The binder covers a patch of the bleomycin resistance protein made of beta strands and the loops beside them. Aromatic and aliphatic side chains lie exposed here among charged groups and stretches of accessible backbone. The binder is a helical miniprotein of 77 residues that faces this surface mainly with its first and fourth helices.

Target sequence: MSASRIKHISPILAAASVEETVSFYGEVLGFQVVLQSADYGIVEKDGCTIHFTKAHDESVMEAVRGHAEIYIEVEDIQEIWQRVQPFRDRYKITELAERPYGMTEFHVIDPNDCLIFVGQETR

Starting binder sequence: GLKEFKEQFLKAKKEYLELFSAPEEDKKIVKNLKEIFKKSLDKGIDYLSENASKMKNQAIANFFMLMLLGIKKVEEQ

Here is the predicted structure of the unmutated complex.
């Protein structure tokens, strides 16, 4: 019999505000909000999901800020780079650059200080 | 190329410290790292390895280590 295969892995991240967090991913990165309550959120794009759980204690957010990171690998970095340009005044978004580890990528900070890598293999 | 990646690393100090509104202890470590890196890539890697645990923002430390290890790999080619 064939072995079970992994379909994908979805991070489940702490959020200070689920509403604010899913709005960020929708507006800035083009995710669709597929579930939202005060305590839990799910965003989806191209078959990939990210989950958010409401942190009910300030100490949880204190512990995770500056430590949480995700990598979003895309097929067309120039397209998403163009998408985020209008938001550079309102959100913390770095320069797009070729990195020495073989990825062309930029970074963005979500409302919970999660460092998001958005990148494509350097051609 | 290698020179461009090294210049990118030196510029990244300011961008990422500002990005996270990094506390003074993180700024001090990154400032020292910059000075050491200017003299020696390998000593820069060693310094960051020895001091990353002291940083409040681990994401900054992780990215800088990724950059330094990438630069080293390019240099070895």
């Amino acid at each position: 019999m064939s072995a079970s295969r992994i379909k994908h892995i979805s991070p489940i991240l702490a959020a200070a505000s689920v509403e604010e967090t899913v709005s960020f991913y929708g507006e800035v990165l083009g995710f669709q909000v597929v579930l939202q309550s005060a305590d839990y959120g799910i965003v989806e794009k191209d078959g990939c999901t990210i989950h958010f759980t409401k942190a009910h204690d300030e100490s949880v957010m204190e512990a995770v800020r500056g430590h949480a990171e995700i990598y979003i690998e895309v097929e067309d970095i120039q397209e998403i780079w163009q998408r985020v340009q209008p938001f550079r005044d309102r959100y913390k978004i770095t320069e797009l650059a070729e990195r020495p580890y073989g990825m062309t990528e930029f970074h963005v900070i979500d409302p919970n200080d999660c460092l998001i890598f958005v990148g494509q293999e350097t051609r | 190329g290698l020179k461009e990646f090294k210049e990118q690393f030196l510029k990244a100090k300011k961008e990422y410290l500002e990005l996270f509104s990094a506390p003074e202890e993180d700024k001090k470590i990154v400032k020292n790292l910059k000075e050491i890196f200017k003299k020696s890539l390998d000593k820069g890697i060693d310094y960051l390895s020895e001091n990353a645990s002291k940083m409040k923002n681990q994401a900054i430390a992780n990215f800088f280590m990724l950059m330094l290890l990438g630069i080293k790999k390019v240099e070895e080619q």

All structures and outcomes here are computed rather than measured, with each mutation's effect judged from how a structure prediction rates the interface. Every candidate mutates the binder and is compared with the best design so far, initially the starting sequence.

The first candidate changes Phe5 to Leu, Glu15 to Asn and Val74 to Tyr, and is predicted to be strongly deleterious. In helix 1, Phe5 lies across the target's Glu98, Arg99 and Pro100, whereas the smaller leucine reaches only the proline. Asn15 gives up the glutamate's contact with target Thr94 and its hydrogen bond to the Glu95 backbone. Tyr74, in helix 4, finds no lasting partner.

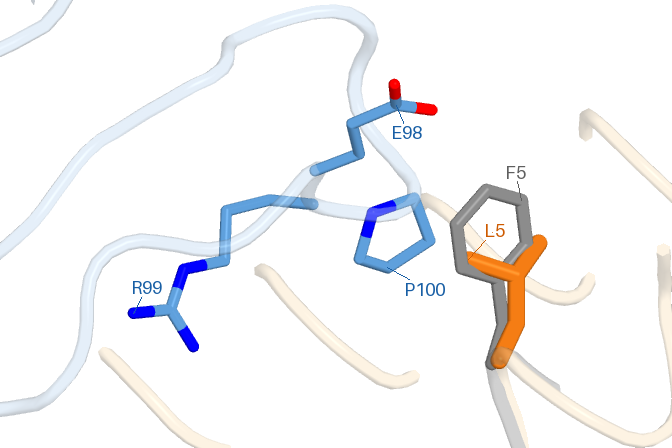
Phe5 to Leu beside target Glu98, Arg99 and Pro100, with the old side chain gray, the new one orange and target residues blue. Here and below, any dashes link polar atoms that lie close in one sampled model; some don't hold up in repeat predictions, and the text doesn't count them.

Gln8 to Ile with Gly70 to Arg gives a large predicted loss. Gln8 normally hydrogen bonds to the target's Arg99 and Glu98 backbone, which an isoleucine side chain cannot do. Gly70, in helix 4, just grazes target Pro100 and Tyr101, where arginine may not fit. The model cannot place this binder reliably, so both explanations are tentative.

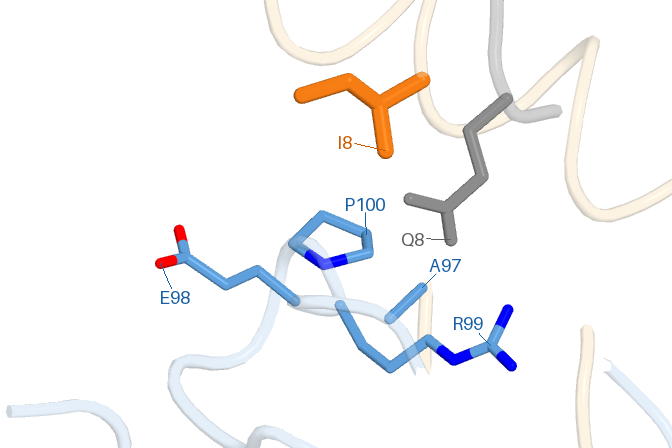
Gln8 to Ile near target Ala97, Glu98, Arg99 and Pro100.

Pairing Asn57 to Thr with Gly70 to Ile is predicted to be very damaging, and the placement is again uncertain. Asn57, in the loop before helix 4, only brushes the target's Gly66. The recurring theme is added bulk at position 70, which may hold the helix away from the target.

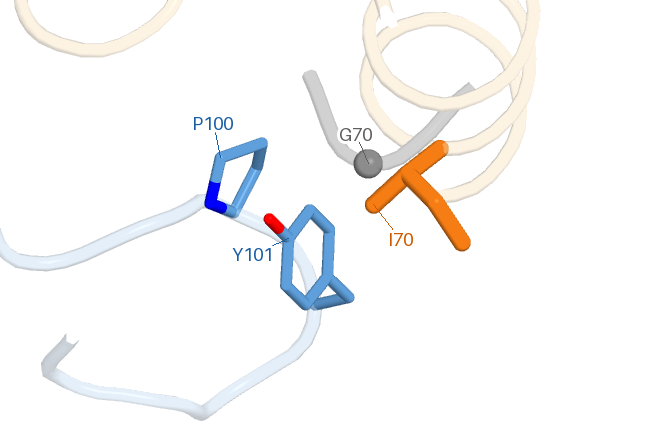
Gly70 to Ile next to target Pro100 and Tyr101.

A candidate with Leu19 to Asp, Ala59 to Ser and Gly70 to Ile is predicted to bind much worse, with no dependable bound structure. Leu19 rests against the target's Lys92, Thr94 and Ile109, a partly greasy spot where a carboxylate would be costly to bury. Ala59 sits by target Glu69 and Leu115. With position 70 also enlarged, the serine's own effect cannot be read.

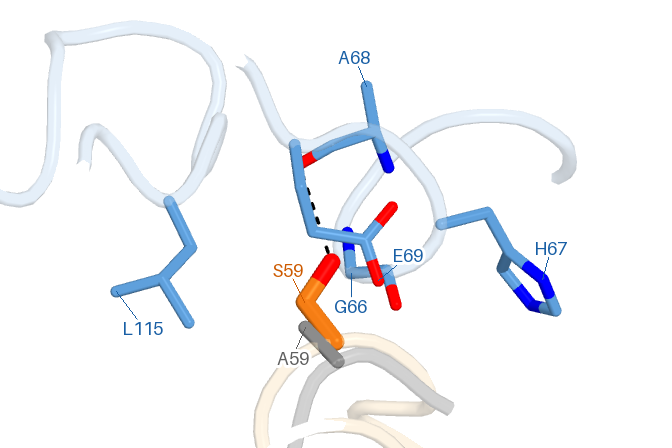
Ala59 to Ser among target Gly66, His67, Ala68, Glu69 and Leu115.

Changing Ser40 to Asp, Gln58 to Lys and Met67 to Tyr is predicted to be deleterious. Loop position 40 stays off the interface. Lys58 keeps the main-chain hydrogen bond to the target's Gly66 and the contact with His67, and the binder's Tyr67 meets target Pro100 as methionine did. These preserved contacts do not explain the loss.

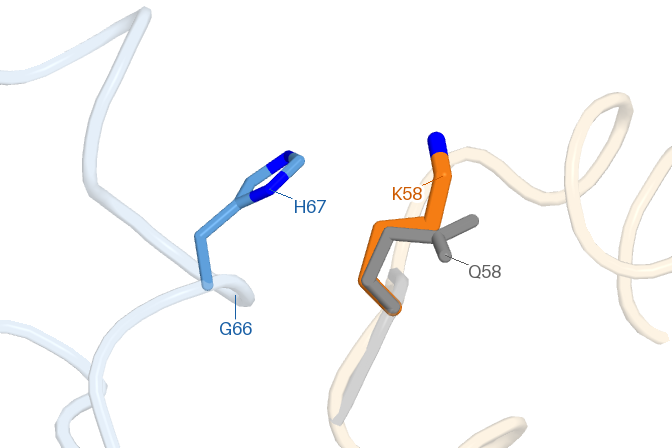
Gln58 to Lys beside target Gly66 and His67.

With Ala59 to Leu and Phe63 to Leu, the binder is predicted to bind worse. Leu59 touches more of the target, adding His67, but loses the backbone hydrogen bond to Gly66, perhaps because its bulk displaces the start of helix 4. Leu63 still meets target His107 and Phe117, though without a flat ring to lay against theirs.

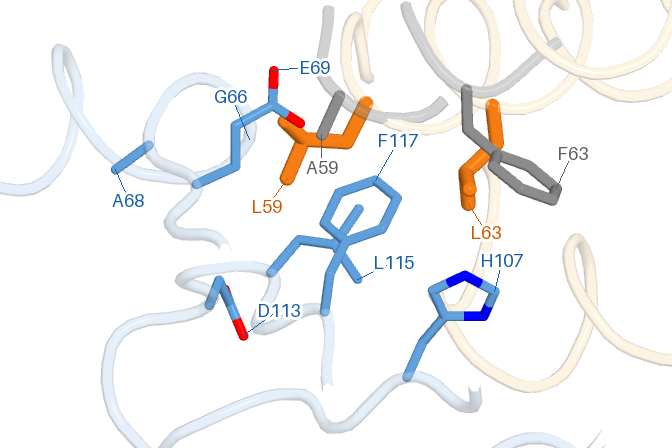
Ala59 to Leu and Phe63 to Leu, with target Gly66, Glu69, His107, Leu115 and Phe117.

A large predicted loss follows Phe5 to Val with Glu15 to Tyr. Like leucine, valine retains only Pro100 of the phenylalanine's target partners. Tyr15 leans on the target's Glu95 but loses the hydrogen bond to its backbone and the contact with Thr94. Helix 1 thus appears to loosen at both positions.

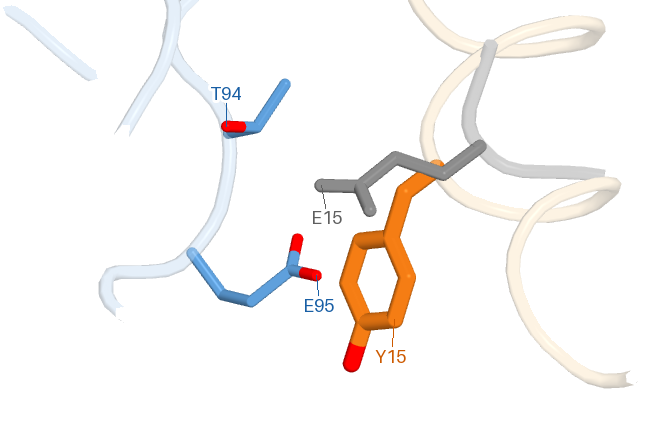
Glu15 to Tyr near target Thr94 and Glu95.

Together, Phe5 to Tyr, Met67 to Val and Gly70 to Phe are predicted to be severely damaging. All these binder positions border the target's Pro100. Tyrosine keeps the ring but adds a hydroxyl, valine shortens the reach, and phenylalanine fills a space that glycine left open. Crowding is plausible, although the binder's position is too uncertain to show it.

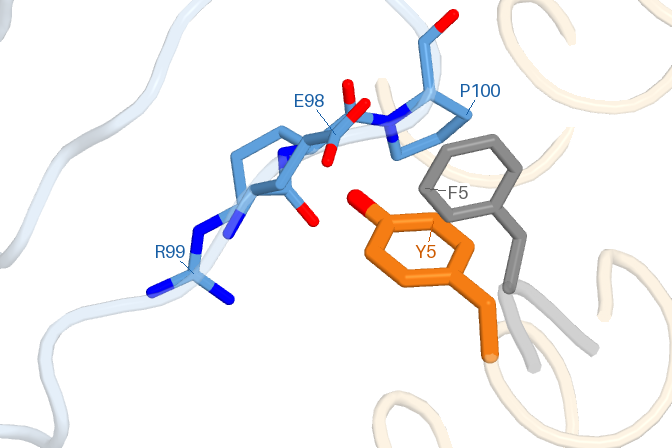
Phe5 to Tyr, laid onto the earlier design's pose, with target Glu98, Arg99 and Pro100.

The combination of Glu15 to Arg, Phe20 to Ile and Asn57 to Arg is predicted to bind far worse and yields no trustworthy arrangement. Phe20, in helix 1, covers the target's hydrophobic Ile109 and Leu115, which a shorter, branched residue may cover poorly. The arginines also reverse a charge near target Glu95 and add one near Gly66.

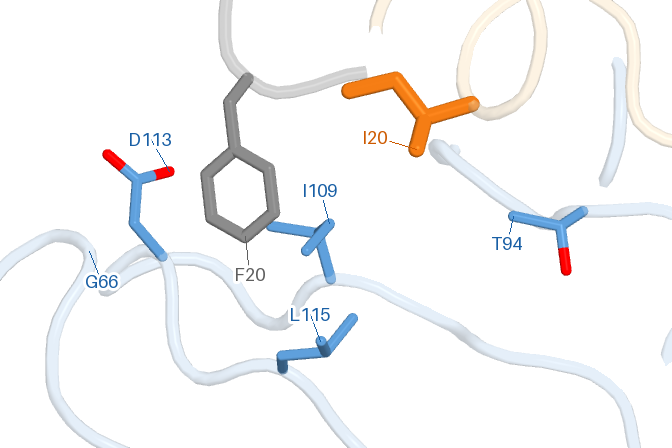
Phe20 to Ile, superimposed on the earlier design's pose, near target Thr94, Ile109, Asp113 and Leu115.

Leu17 to Ile with Ala59 to Ser is predicted to be beneficial. Position 17 in helix 1 has no regular target contact either way. Ser59 preserves alanine's backbone bond to the target's Gly66 and its fit against Glu69 and Leu115, while adding hydrogen bonds to the Gly66 backbone and to Glu69. A small hydroxyl seems well suited to this polar niche, though the serine is not tested alone. Its earlier poor showing probably reflects the accompanying mutations. This candidate becomes the best design so far, and both mutations carry forward.

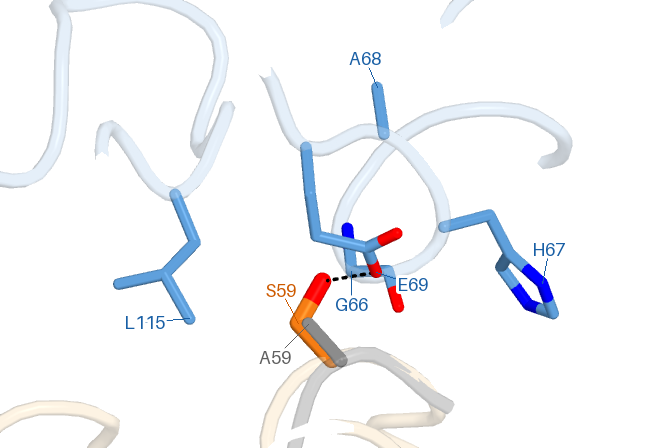
Ala59 to Ser with target Gly66, His67, Ala68, Glu69 and Leu115.

Introducing Phe5 to Met, Glu15 to Pro and Leu66 to Ile brings a large predicted loss and leaves the binding geometry unresolved. Methionine removes the ring at position 5, and proline, lacking a backbone NH, is likely to disrupt helix 1. The binder's Leu66 normally touches target Tyr101, a fit that isoleucine's branching could alter.

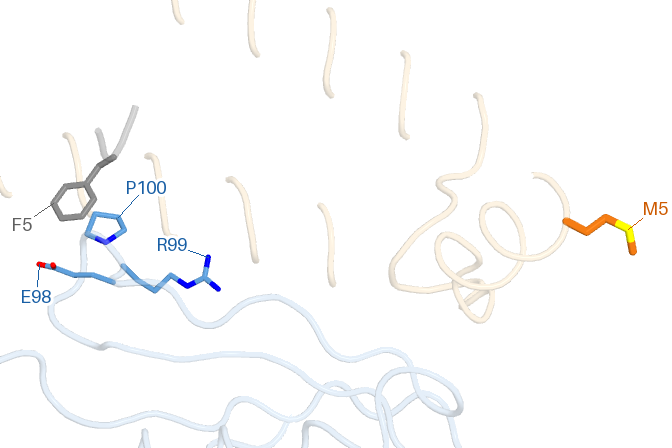
Phe5 to Met, overlaid on the earlier design's pose, beside target Glu98, Arg99 and Pro100.

Tyr16 to Gln and Leu19 to Tyr are jointly predicted to be highly deleterious. Tyr16, in helix 1, nestles against the target's Thr94 and His107 and hydrogen bonds to the histidine, while glutamine merely skims that area. Tyr19 keeps target Lys92 but trades Ile109 for Ile93, suggesting that the larger ring cannot sit where leucine did.

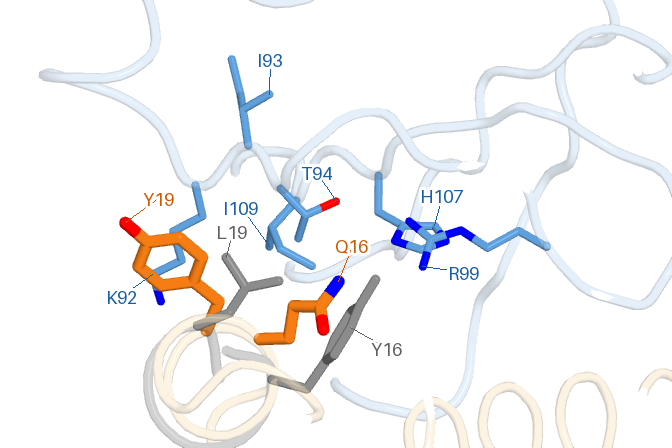
Tyr16 to Gln and Leu19 to Tyr, with target Lys92, Ile93, Thr94, His107 and Ile109.

Mutating Tyr16 to Glu, Leu19 to Asn and Phe20 to Tyr is also predicted to be very damaging. No reliable complex emerges, so chemistry is the only guide. Each mutation makes the face of helix 1 more polar, presumably a poor match for the target's His107 ring, Ile109 and Leu115.

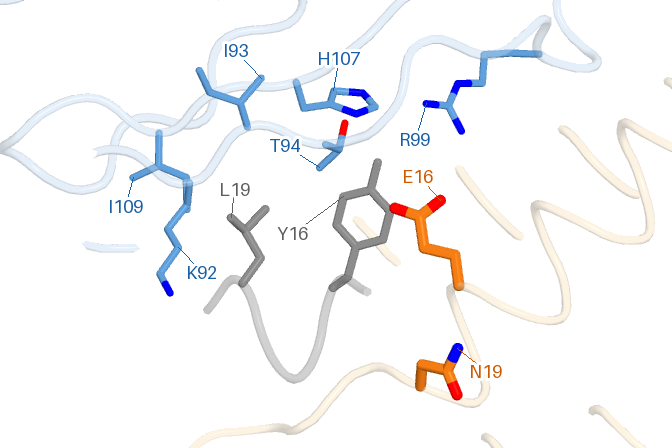
Tyr16 to Glu and Leu19 to Asn, laid onto the earlier design's pose, near target Lys92, Thr94, His107 and Ile109.

A binder carrying Gln58 to Glu and Phe63 to Gln is predicted to bind much worse, and its placement is doubtful. Glu58 brings negative charge beside the target's His67, not far from the acidic Glu69. Gln63 offers a flexible amide where a ring met target His107 and Phe117, probably sacrificing nonpolar burial.

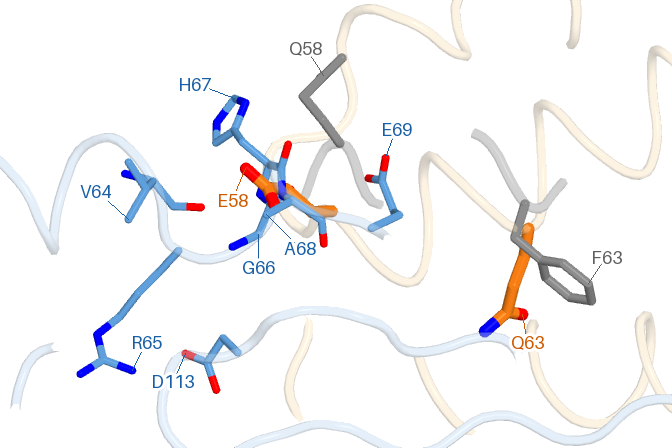
Gln58 to Glu and Phe63 to Gln, superimposed on the earlier design's pose, with target Gly66, His67, Glu69 and Asp113.

For Phe5 to Asn, Phe63 to Tyr and Val74 to Ala, the prediction is a large loss. Asn5 reaches only the target's Pro100, and Ala74 loses touch with that proline. Tyr63 keeps its ring contacts and gains a hydrogen bond to target Arg99. However, the unmutated Tyr16 loses its hold on target Thr94 and His107, while Phe20 picks up target Lys92 and Thr94. Helix 1 seems to shift, and the new bond evidently does not compensate.

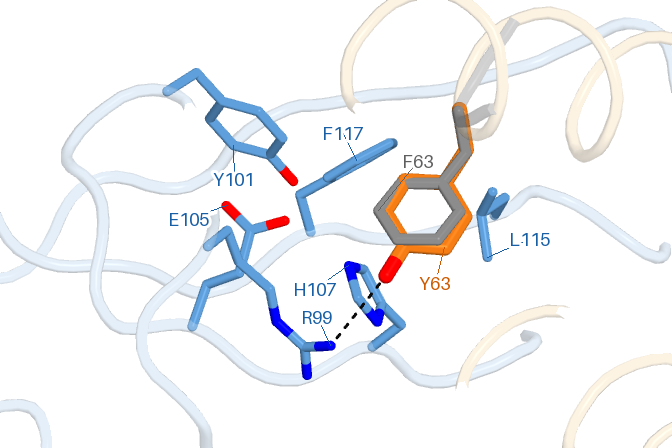
Phe63 to Tyr among target Arg99, Tyr101, His107 and Phe117.

Gln8 to Ala, Asn62 to Met and Gly70 to Ala are together predicted to be deleterious. Ala8 forfeits the hydrogen bonds to the target's Glu98 and Arg99. Met62, in helix 4, exchanges a hydrogen bond to target Glu69 for nonpolar contact with Glu69 and Phe117. Ala70 settles against target Pro100 and Tyr101, so a methyl group appears to fit where larger groups may not. Elsewhere, Leu19 slips off target Ile109 and Val74 off Pro100.

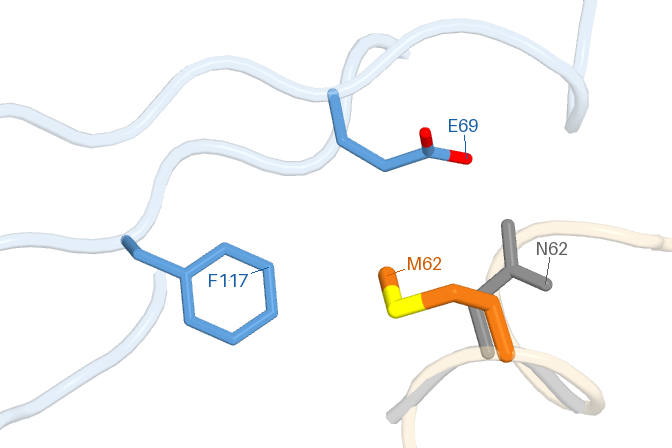
Asn62 to Met beside target Glu69 and Phe117.

A candidate with Lys13 to Leu, Glu18 to Lys and Lys28 to Glu is predicted to be advantageous. None of these positions, in helices 1 and 2, engages the target consistently before or after. Asn57 now rests on the target's Gly66, while Leu19 loses target Ile109, which hardly explains the gain. An effect on the binder's own fold or charge distribution is possible. This is now the best design so far, and all three mutations are kept.

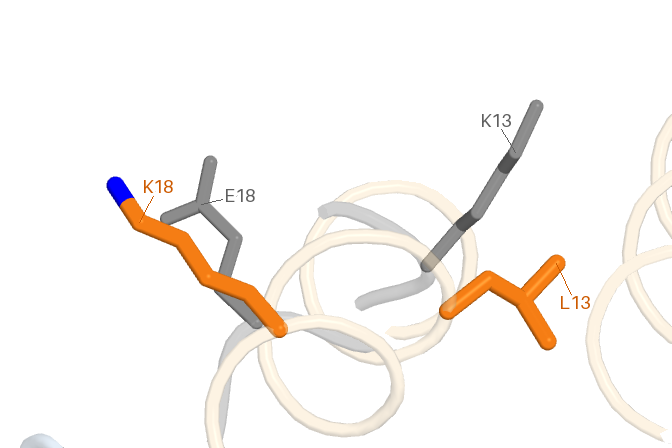
Lys13 to Leu and Glu18 to Lys, with no target residue close enough to be drawn.

Combining Phe5 to Leu, Glu15 to Tyr and Phe63 to Leu is predicted to be strongly damaging. Tyr15 keeps the target's Thr94 and here adds a hydrogen bond to the Glu95 backbone, and Leu63 retains target His107 and Phe117. But Leu5 again loses target Glu98 and Arg99, the binder's Met67 leaves target Tyr101, and Val74 leaves target Pro100. Removing both rings may weaken the fit around this part of the target.

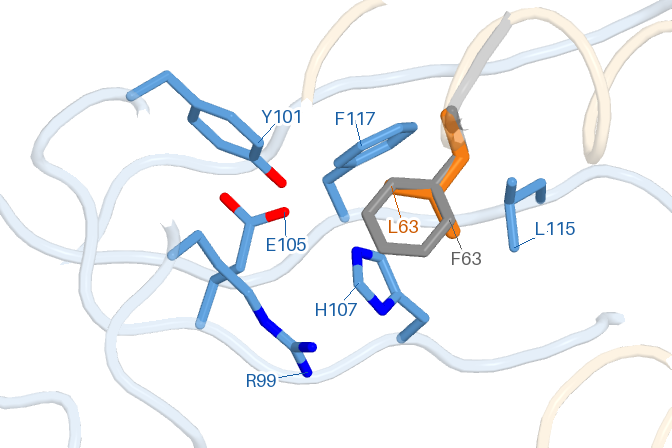
Phe63 to Leu near target Arg99, Tyr101, His107 and Phe117.

Gly1 to Ser with Lys14 to Glu gives a predicted loss. Neither the N-terminal residue nor position 14 in helix 1 holds a target contact. Even so, Leu19 loses its contact and backbone hydrogen bond with the target's Lys92, and Phe20 loses target Leu115. The effect looks indirect, and its cause is unclear.

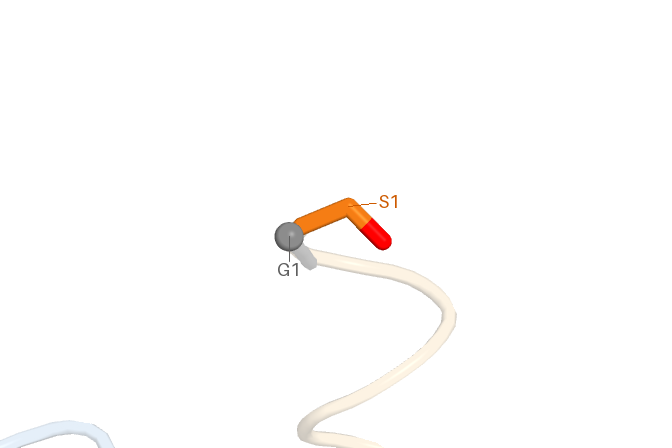
Gly1 to Ser, with no target residue near enough to be drawn.

The best design overall carries Lys13 to Leu, Leu17 to Ile, Glu18 to Lys, Lys28 to Glu and Ala59 to Ser. It is predicted to bind far better than the starting design, and its interface is modelled with confidence.

Final binder sequence: GLKEFKEQFLKALKEYIKLFSAPEEDKEIVKNLKEIFKKSLDKGIDYLSENASKMKNQSIANFFMLMLLGIKKVEEQ

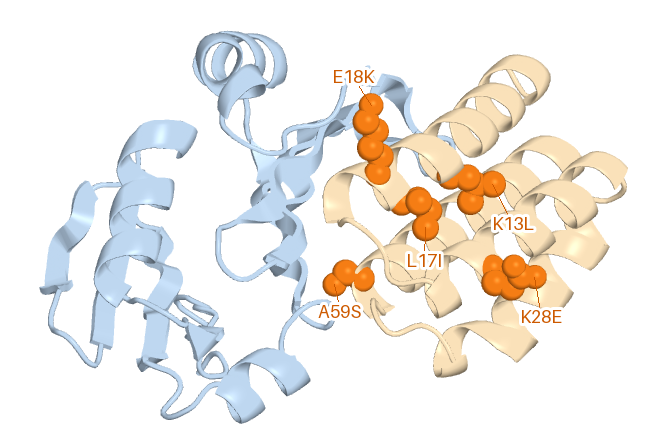
The whole final complex, with the target pale blue, the binder pale orange and the side chains that differ from the start as orange spheres.

For this target, the predictions favor nonpolar cover with well-placed hydrogen bonds, although mutations made in groups leave individual roles inferred. On helix 1, they favor Phe5 across the target's Glu98 to Pro100, Gln8 bonding to Glu98 and Arg99, and Glu15 by Thr94. Further along, they favor Tyr16 bonding to target His107, Leu19 against Lys92, and Phe20 over Ile109 and Leu115.

On helix 4, they favor a small hydroxyl at position 59, where serine bonds to the target's Gly66 and Ala68 backbones and to Glu69. Gln58 adds a backbone bond to target Gly66, Asn62 bonds to target Glu69, and Phe63 meets target His107 and Phe117. The binder's hydrophobic Leu66, Met67, Ile71 and Val74 surround target Pro100 and Tyr101, with glycine leaving room at position 70.

The predictions argue against bulk at binder positions 59 and 70, replacing the aromatic residues at 5, 16, 20 and 63, putting polar groups at 19, and removing the amides at 8 and 62. Positions away from the interface also deserve attention, since changes there accompany both predicted gains and predicted losses.